The target is an NfeD-like C-terminal domain-containing protein from Sulfobacillus, possibly just one domain of it.

Target sequence: MSYRPSIDRLTGQSGTVIDTVPGERRGTGVVRVSGELWTAETDWPEALLPQTPVLVVGRSGLRLSVLPERGGSNEAN

The binder is a nanobody, with this starting sequence: QVQLQESGGGLVQPGGSLRLSCAASGSGSSLDIAGWYRQVPGKERELVATIGEDGNILFADSARGRFTISRGNAKNTVYLQMNNLKPEDTAVYYCWSNYGDGSDFITWGQGTQVTVSS

Folding the sequences together gives this model.
């Protein structure tokens, strides 16, 4: 009995930033999801730096929208 | 344009429970993927939980086992049931979603405060 439905969709999957994803949709970067590289953008206020864990929250053609599991890596206050 | 409205936040004692709601307005379409972030004052925002259009769920480690996420009947509402709340869960909780066919940008709610304190 399957615990979850087949996971053949990208939305809802985790990934990792490979090339910086500029914040506020100011440009695109690259993420790795399930071993494949994707162009990515984000609505997050800050840029997502390499190695940041992300969640895929949308897809438009060859472009993914992502959000970080945590907001930025360089601010604590 | 879709707007998201959170509700259900408030003050609760440790060990208590709260149910947060996120309702889409101004839209006739279902939310595709939705979820919750939280932000502790002075800290970075952190993912709490997501639910996909097929019901797939992802939890952050901090939420696993204590929180559940679900959709309402009309698929324009998402709920976050939070049980066994701890002071560390004190934060502003933000709902977010992409809507329609998943090709659009992300919409954020305005946030609802959850405070866990004796």
């Amino acid at each position: 009995m399957s615990y979850r439905p087949s996971i053949d969709r990208l939305t809802g999957q985790s990934g990792t930033v490979i090339d910086t994803v500029p914040g506020e949709r100011r440009g695109t970067g690259v993420v790795r999801v399930s071993g494949e590289l994707w162009t990515a953008e984000t609505d997050w206020p800050e840029a997502l730096l390499p190695q940041t864990p992300v969640l895929v929250v949308g897809r438009s053609g060859l472009r993914l929208s992502v959000l970080p599991e945590r907001g930025g890596s360089n601010e604590a206050n | 344009q879709v707007q998201l409205q959170e509700s259900g936040g408030g003050l609760v004692q440790p060990g208590g429970s709260l149910r947060l709601s996120c309702a889409a307005s101004g839209s006739g379409s279902s939310l595709d993927i939705a979820g919750w972030y939280r932000q502790v004052p002075g800290k970075e925002r952190e993912l709490v939980a997501t639910i996909g259009e097929d019901g797939n769920i992802l939890f952050a480690d901090s939420a696993r086992g204590r929180f559940t996420i679900s959709r309402g009947n009309a698929k324009n509402t998402v709920y976050l049931q939070m049980n066994n709340l701890k002071p560390e869960d004190t934060a502003v909780y933000y709902c977010w979603s992409n809507y329609g066919d998943g090709s659009d940008f992300i919409t954020w709610g305005q946030g609802t405060q959850v405070t866990v304190s004796s």

The site spans the target's strands around L55, V57, S65 and L67 and the loops carrying T11, R25, D43 and R70. Numbering runs sequentially along each chain, without an antibody scheme. All structures and effects described here are model predictions, plausible but untested by experiment. Each mutant is compared with the reference, the leading design up to that point, initially the starting nanobody.

## Mutant 1

L to Q at position 58 (CDR2) with F to W at 105 (CDR3) is predicted to leave binding unchanged. Q58 hydrogen-bonds to target G12 and S14, and W105 reaches target D43, but binder D54 loses its salt bridge to target R9. The reference stays.

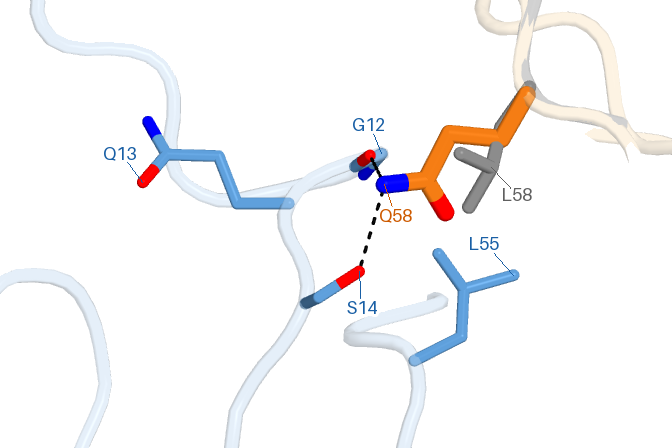
L to Q at 58 near target G12, S14 and L55, with the old side chain gray, the new orange and target residues blue. Each close-up shows one of several predicted models, with close polar atoms joined by dashes; the text counts only contacts that most of the models share.

## Mutant 2

S to T at position 103 (CDR3) is expected to have little effect on affinity and is not kept. The serine has no lasting contact, and the mutant's placement is uncertain.

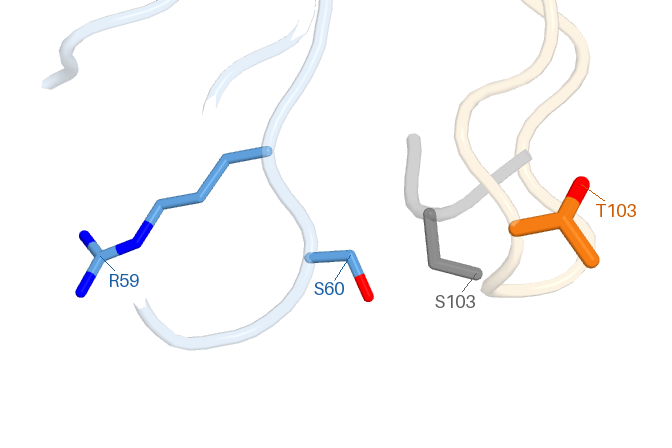
S to T at 103, overlaid on the reference pose near target R59 and S60.

## Mutant 3

I to T at position 33 (CDR1), with N to V at 98 and S to R at 103 (CDR3), is predicted to bind about as tightly. T33 still meets target T11 and V57, V98 trades a hydrogen bond to V57 for packing, and R103 hydrogen-bonds to target S60. Gains and losses may cancel; none is kept.

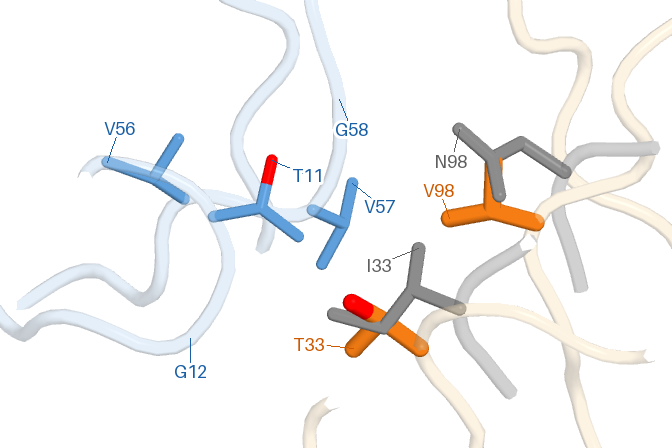
I to T at 33 and N to V at 98 near target T11 and V57.

## Mutant 4

N to T at position 56 (CDR2) leaves predicted affinity similar and is dropped. The asparagine only grazes target R9, and the mutant cannot be placed reliably.

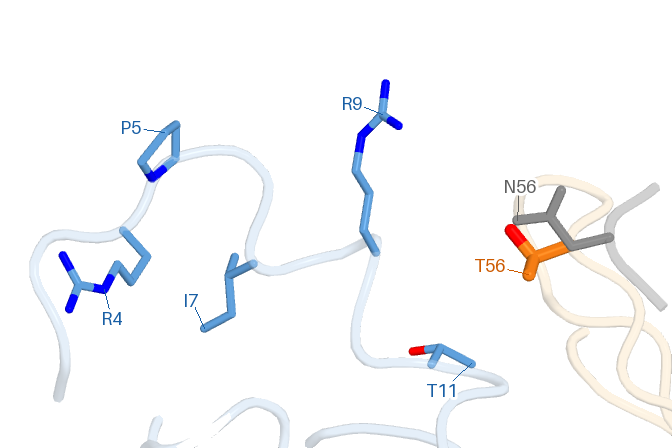
N to T at 56 near target R9 and T11.

## Mutant 5

N to L at position 98 is predicted to impair binding and is discarded. Leucine's side chain cannot replace asparagine's hydrogen bond to the target V57 backbone and may fit poorly, though the pose is uncertain.

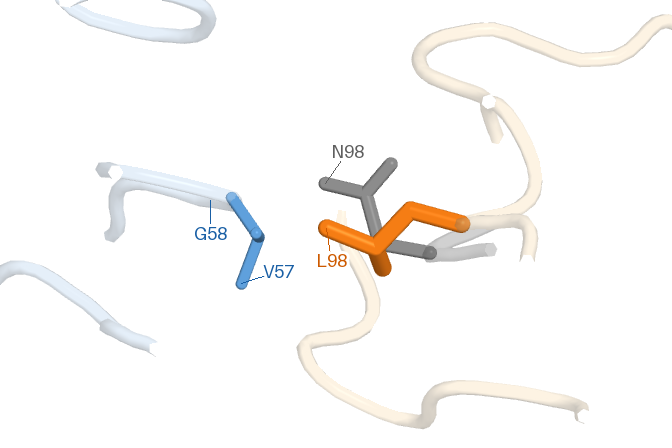
N to L at 98 near target V57 and G58.

## Mutant 6

W to A at position 96 (CDR3) is expected to reduce affinity. Tryptophan covers the target's hydrophobic L55, V57 and L67, which a methyl group probably cannot do. The mutant has no dependable pose, and W96 stays.

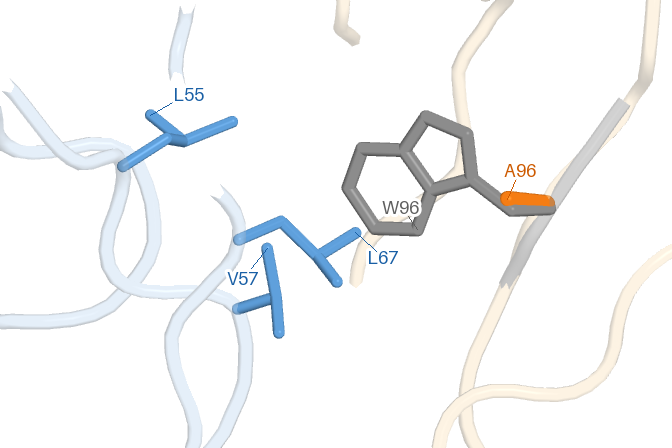
W to A at 96, overlaid on the reference pose near target L55, V57 and L67.

## Mutant 7

D to P at position 104 (CDR3) is predicted to make little difference to binding and is set aside. The aspartate only brushes target R25, and proline's contacts remain unresolved.

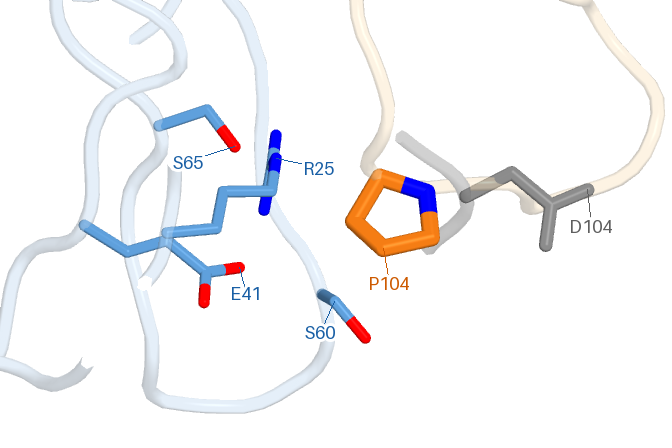
D to P at 104 near target R25, E41 and S65.

## Mutant 8

L to I at position 31 (CDR1) with D to Y at 104 is expected to enhance affinity, and becomes the reference. Position 31 stays off the interface. Y104 lies along target G58 to S60 and R63 to S65, hydrogen-bonding to target E41 and, through its backbone, to S65. This broad contact probably outweighs the lost salt bridges to target R9 and R70.

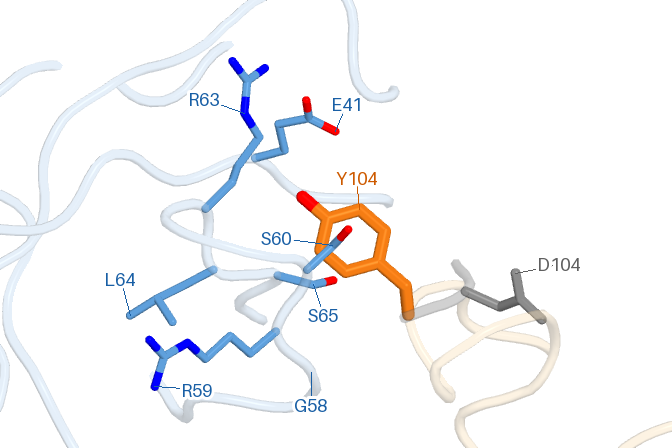
D to Y at 104 near target E41, R59, S60 and S65.

## Mutant 9

G to T at position 52 (CDR2), with Y to P at 104 and I to P at 106 (CDR3), is predicted to bind more tightly. T52 skims target T11 and G12. P104 retains target R59, S60 and the S65 backbone bond, while P106 keeps target V57 but loses the bond to D43. Between them, binder F105 gains target E41, D43 and S65. Prolines restrict the backbone and may hold F105 in place, though no substitution is isolated. All three carry forward.

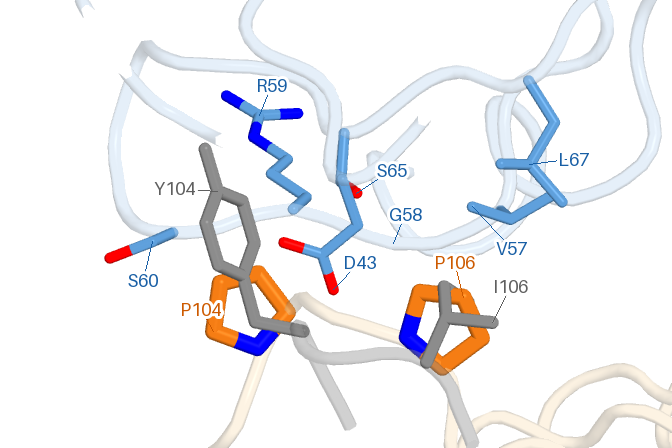
Y to P at 104 and I to P at 106 near target D43, V57, R59 and S65.

## Mutant 10

L to Y at position 58 with P to L at 106 is expected to give a weaker binder. Y58 hydrogen-bonds to target E69 and L106 restores the backbone bond to target D43. However, binder P104 loses target R59 and F105 loses target E41 and D43, suggesting a costly loop shift. Neither is kept.

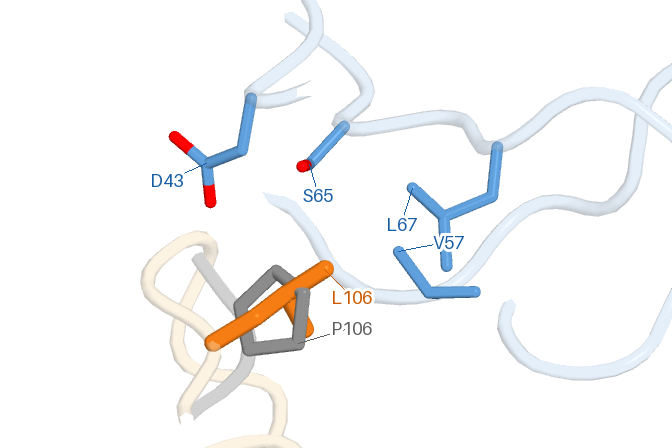
P to L at 106 near target D43, V57 and L67.

## Mutant 11

D to E at position 32 and I to L at 33 (CDR1), with F to Y at 105, are predicted to impair binding and are dropped. E32 leaves target T11, and L33 adds target G12. Y105 hydrogen-bonds to target E41 but gives up T42, D43 and S65, while binder W96 loses target L67. The new bond may not repay the lost packing.

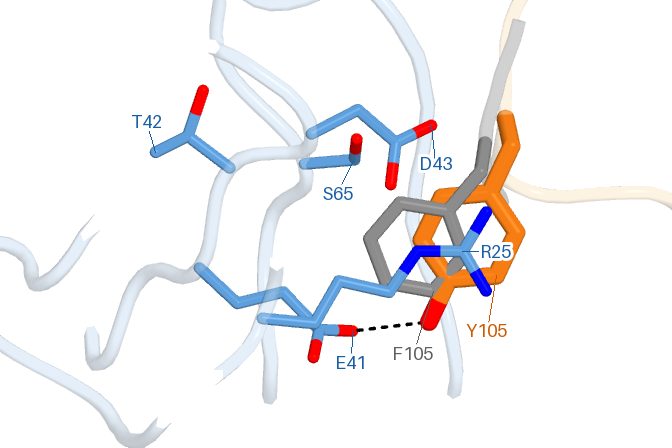
F to Y at 105 near target R25, E41, T42 and D43.

## Mutant 12

E to S at position 53 (CDR2) is predicted to improve binding, making this the reference. Neither residue holds a contact with the target, so the contacts do not explain the gain.

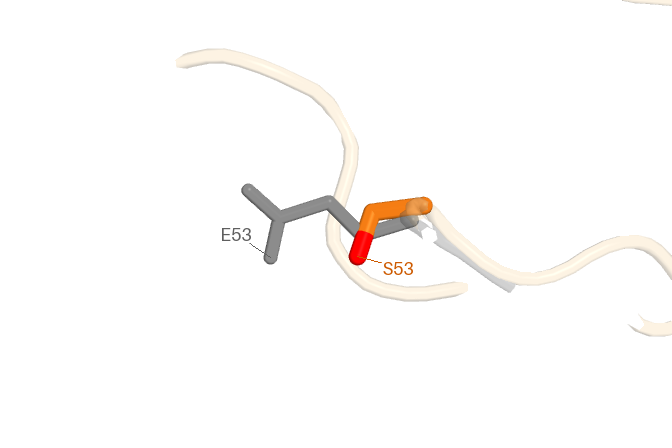
E to S at 53, with no target residue close enough to draw.

## Mutant 13

D to L at position 32, T to S at 50 (CDR2) and P to Y at 106 are expected to reduce affinity sharply. L32 leaves target T11, and S50, lacking threonine's methyl, nearly loses target L55. Y106 moves from target V57 to D43 and L67, perhaps displacing binder F105, which loses target E41 to D43. The reference stands.

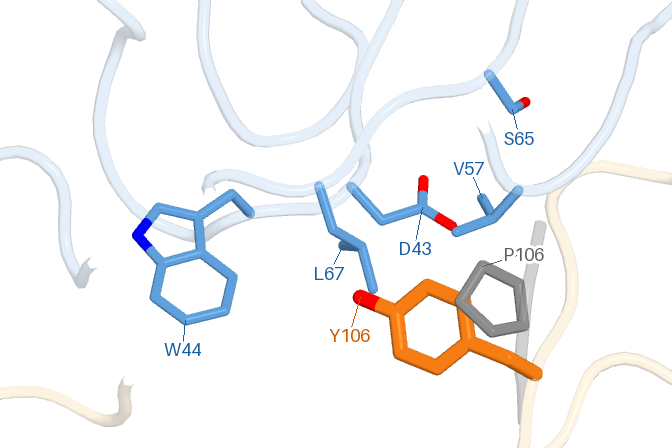
P to Y at 106 near target D43, V57 and L67.

## Mutant 14

N to V at position 56 with P to I at 106 is predicted to bind more weakly and is discarded. V56 loses a marginal contact with target G12. I106 regains the backbone bond to target D43 and P104 gains one to target R25, yet P104 loses target R59 and F105 loses target E41 and T42, echoing mutant 10.

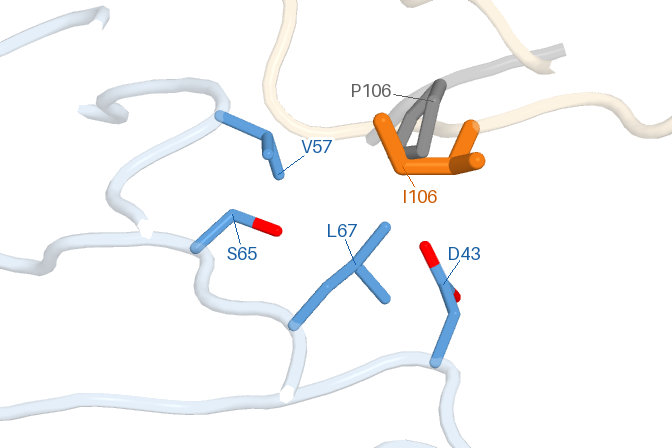
P to I at 106 near target D43, V57 and L67.

## Mutant 15

N to V at position 98, this time alone, is expected to give a stronger binder and is adopted. Hydrophobic contact with target V57 replaces the hydrogen bond, and binder P106 shifts from V57 to target D43. Compact valine may fit where leucine does not, although mutants 3 and 5 have a different CDR3 around this position.

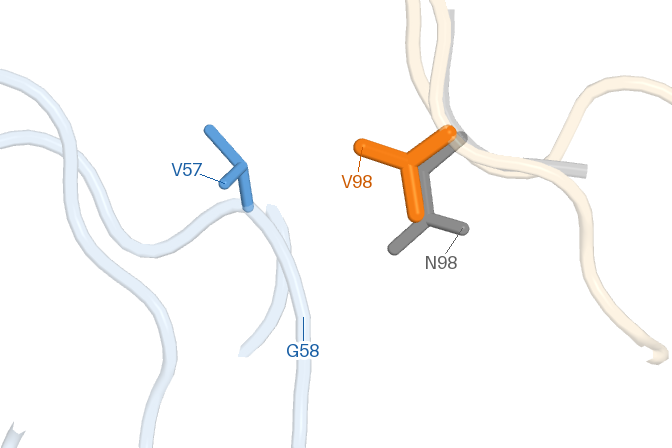
N to V at 98 near target V57 and G58.

## Mutant 16

T to M at position 50 with P to H at 106 is predicted to impair binding severely and is dropped. Larger side chains replace those resting against target L55, D43 and L67. Crowding is possible, but the pose is too uncertain to tell.

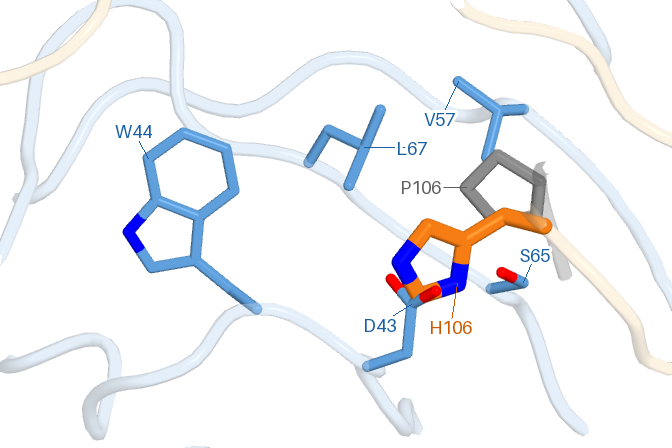
P to H at 106, overlaid on the reference pose near target D43 and L67.

## Mutant 17

I to S at position 33 with T to W at 50 is expected to give a much weaker binder. S33 hydrogen-bonds to the target V57 backbone but loses T11. W50 spreads over target G12, Q13 and L55 to V57, while binder W96 loses L55, so the new ring may compete with the existing one. Neither is kept.

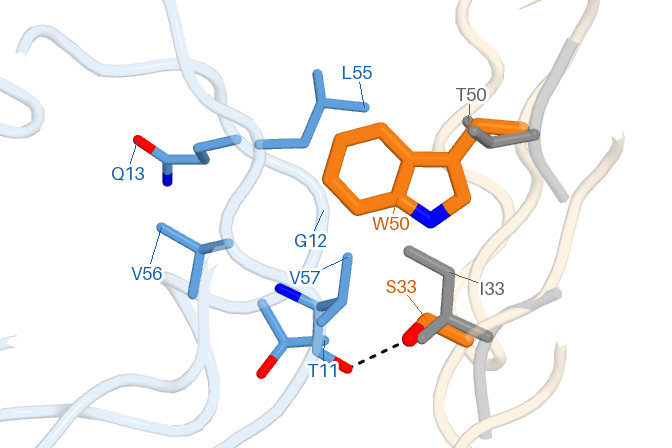
T to W at 50 and I to S at 33 near target T11, L55 and V57.

## Mutant 18

T to N at position 52 with P to V at 106 is predicted to bind far more weakly and is discarded. N52, like threonine, only skims target T11 and G12. V106 forms the backbone bond to target D43, but P104 loses target G58 and R59, and F105 loses target E41, again suggesting a shifted loop.

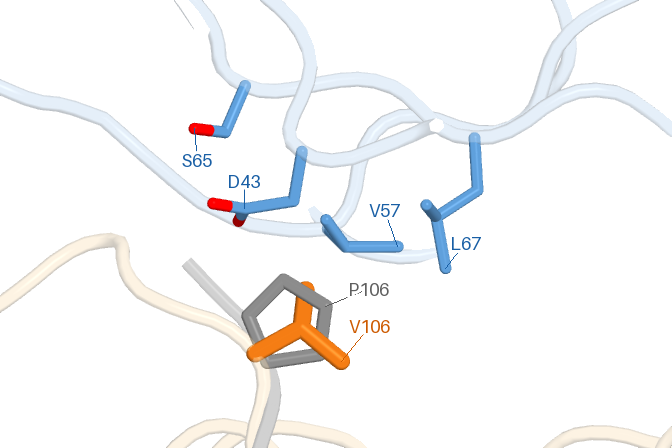
P to V at 106 near target D43, V57 and L67.

## Mutant 19

S to L at position 29 (CDR1) with G to S at 102 (CDR3) is expected to enhance affinity, and both are kept. Neither position engages the target before or after, leaving the gain unexplained.

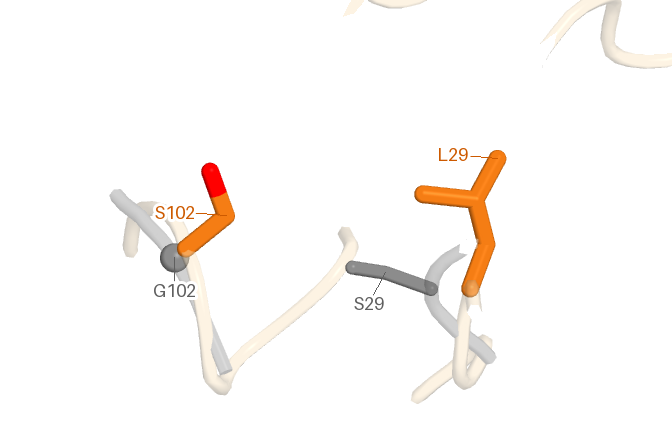
S to L at 29 and G to S at 102, with no target residue close enough to draw.

## What the predictions favor

Mutant 19 is the best design overall and is predicted to bind far more tightly than the start. It carries L29, I31, T52, S53, V98, S102, P104 and P106.

Final sequence: QVQLQESGGGLVQPGGSLRLSCAASGSGLSIDIAGWYRQVPGKERELVATITSDGNILFADSARGRFTISRGNAKNTVYLQMNNLKPEDTAVYYCWSVYGDSSPFPTWGQGTQVTVSS

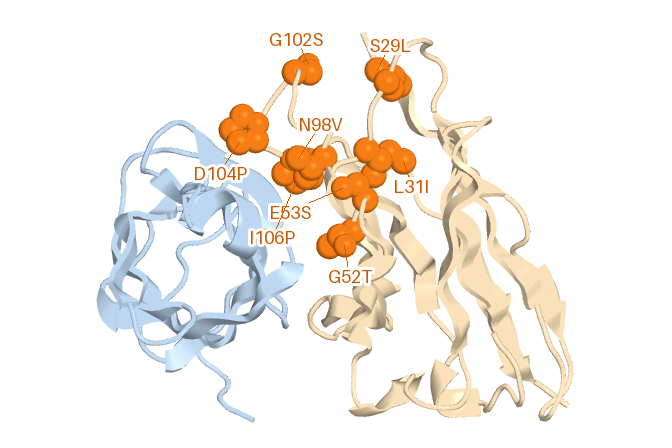
The final complex, target pale blue and binder pale orange, with side chains that differ from the start as orange spheres.

The predictions favor covering the target's L55, V57 and L67 with a large aromatic at binder position 96, surrounded by modestly sized I33, T50 and V98. In CDR3 they favor P104, F105 and P106, with the phenyl ring against target R25, E41, T42 and S65. The unvaried framework supplies the rest: binder Y37 and W108 meet target W44 and L67, binder R45 and L47 make backbone bonds to target G71 and E69, and binder E46 pairs with target R70.

The predictions argue against alanine at 96, leucine at 98, and replacing T50 or P106, although those last two are only ever changed alongside other positions. They also caution against adding a hydrogen bond at the expense of packing around binder W96 or F105.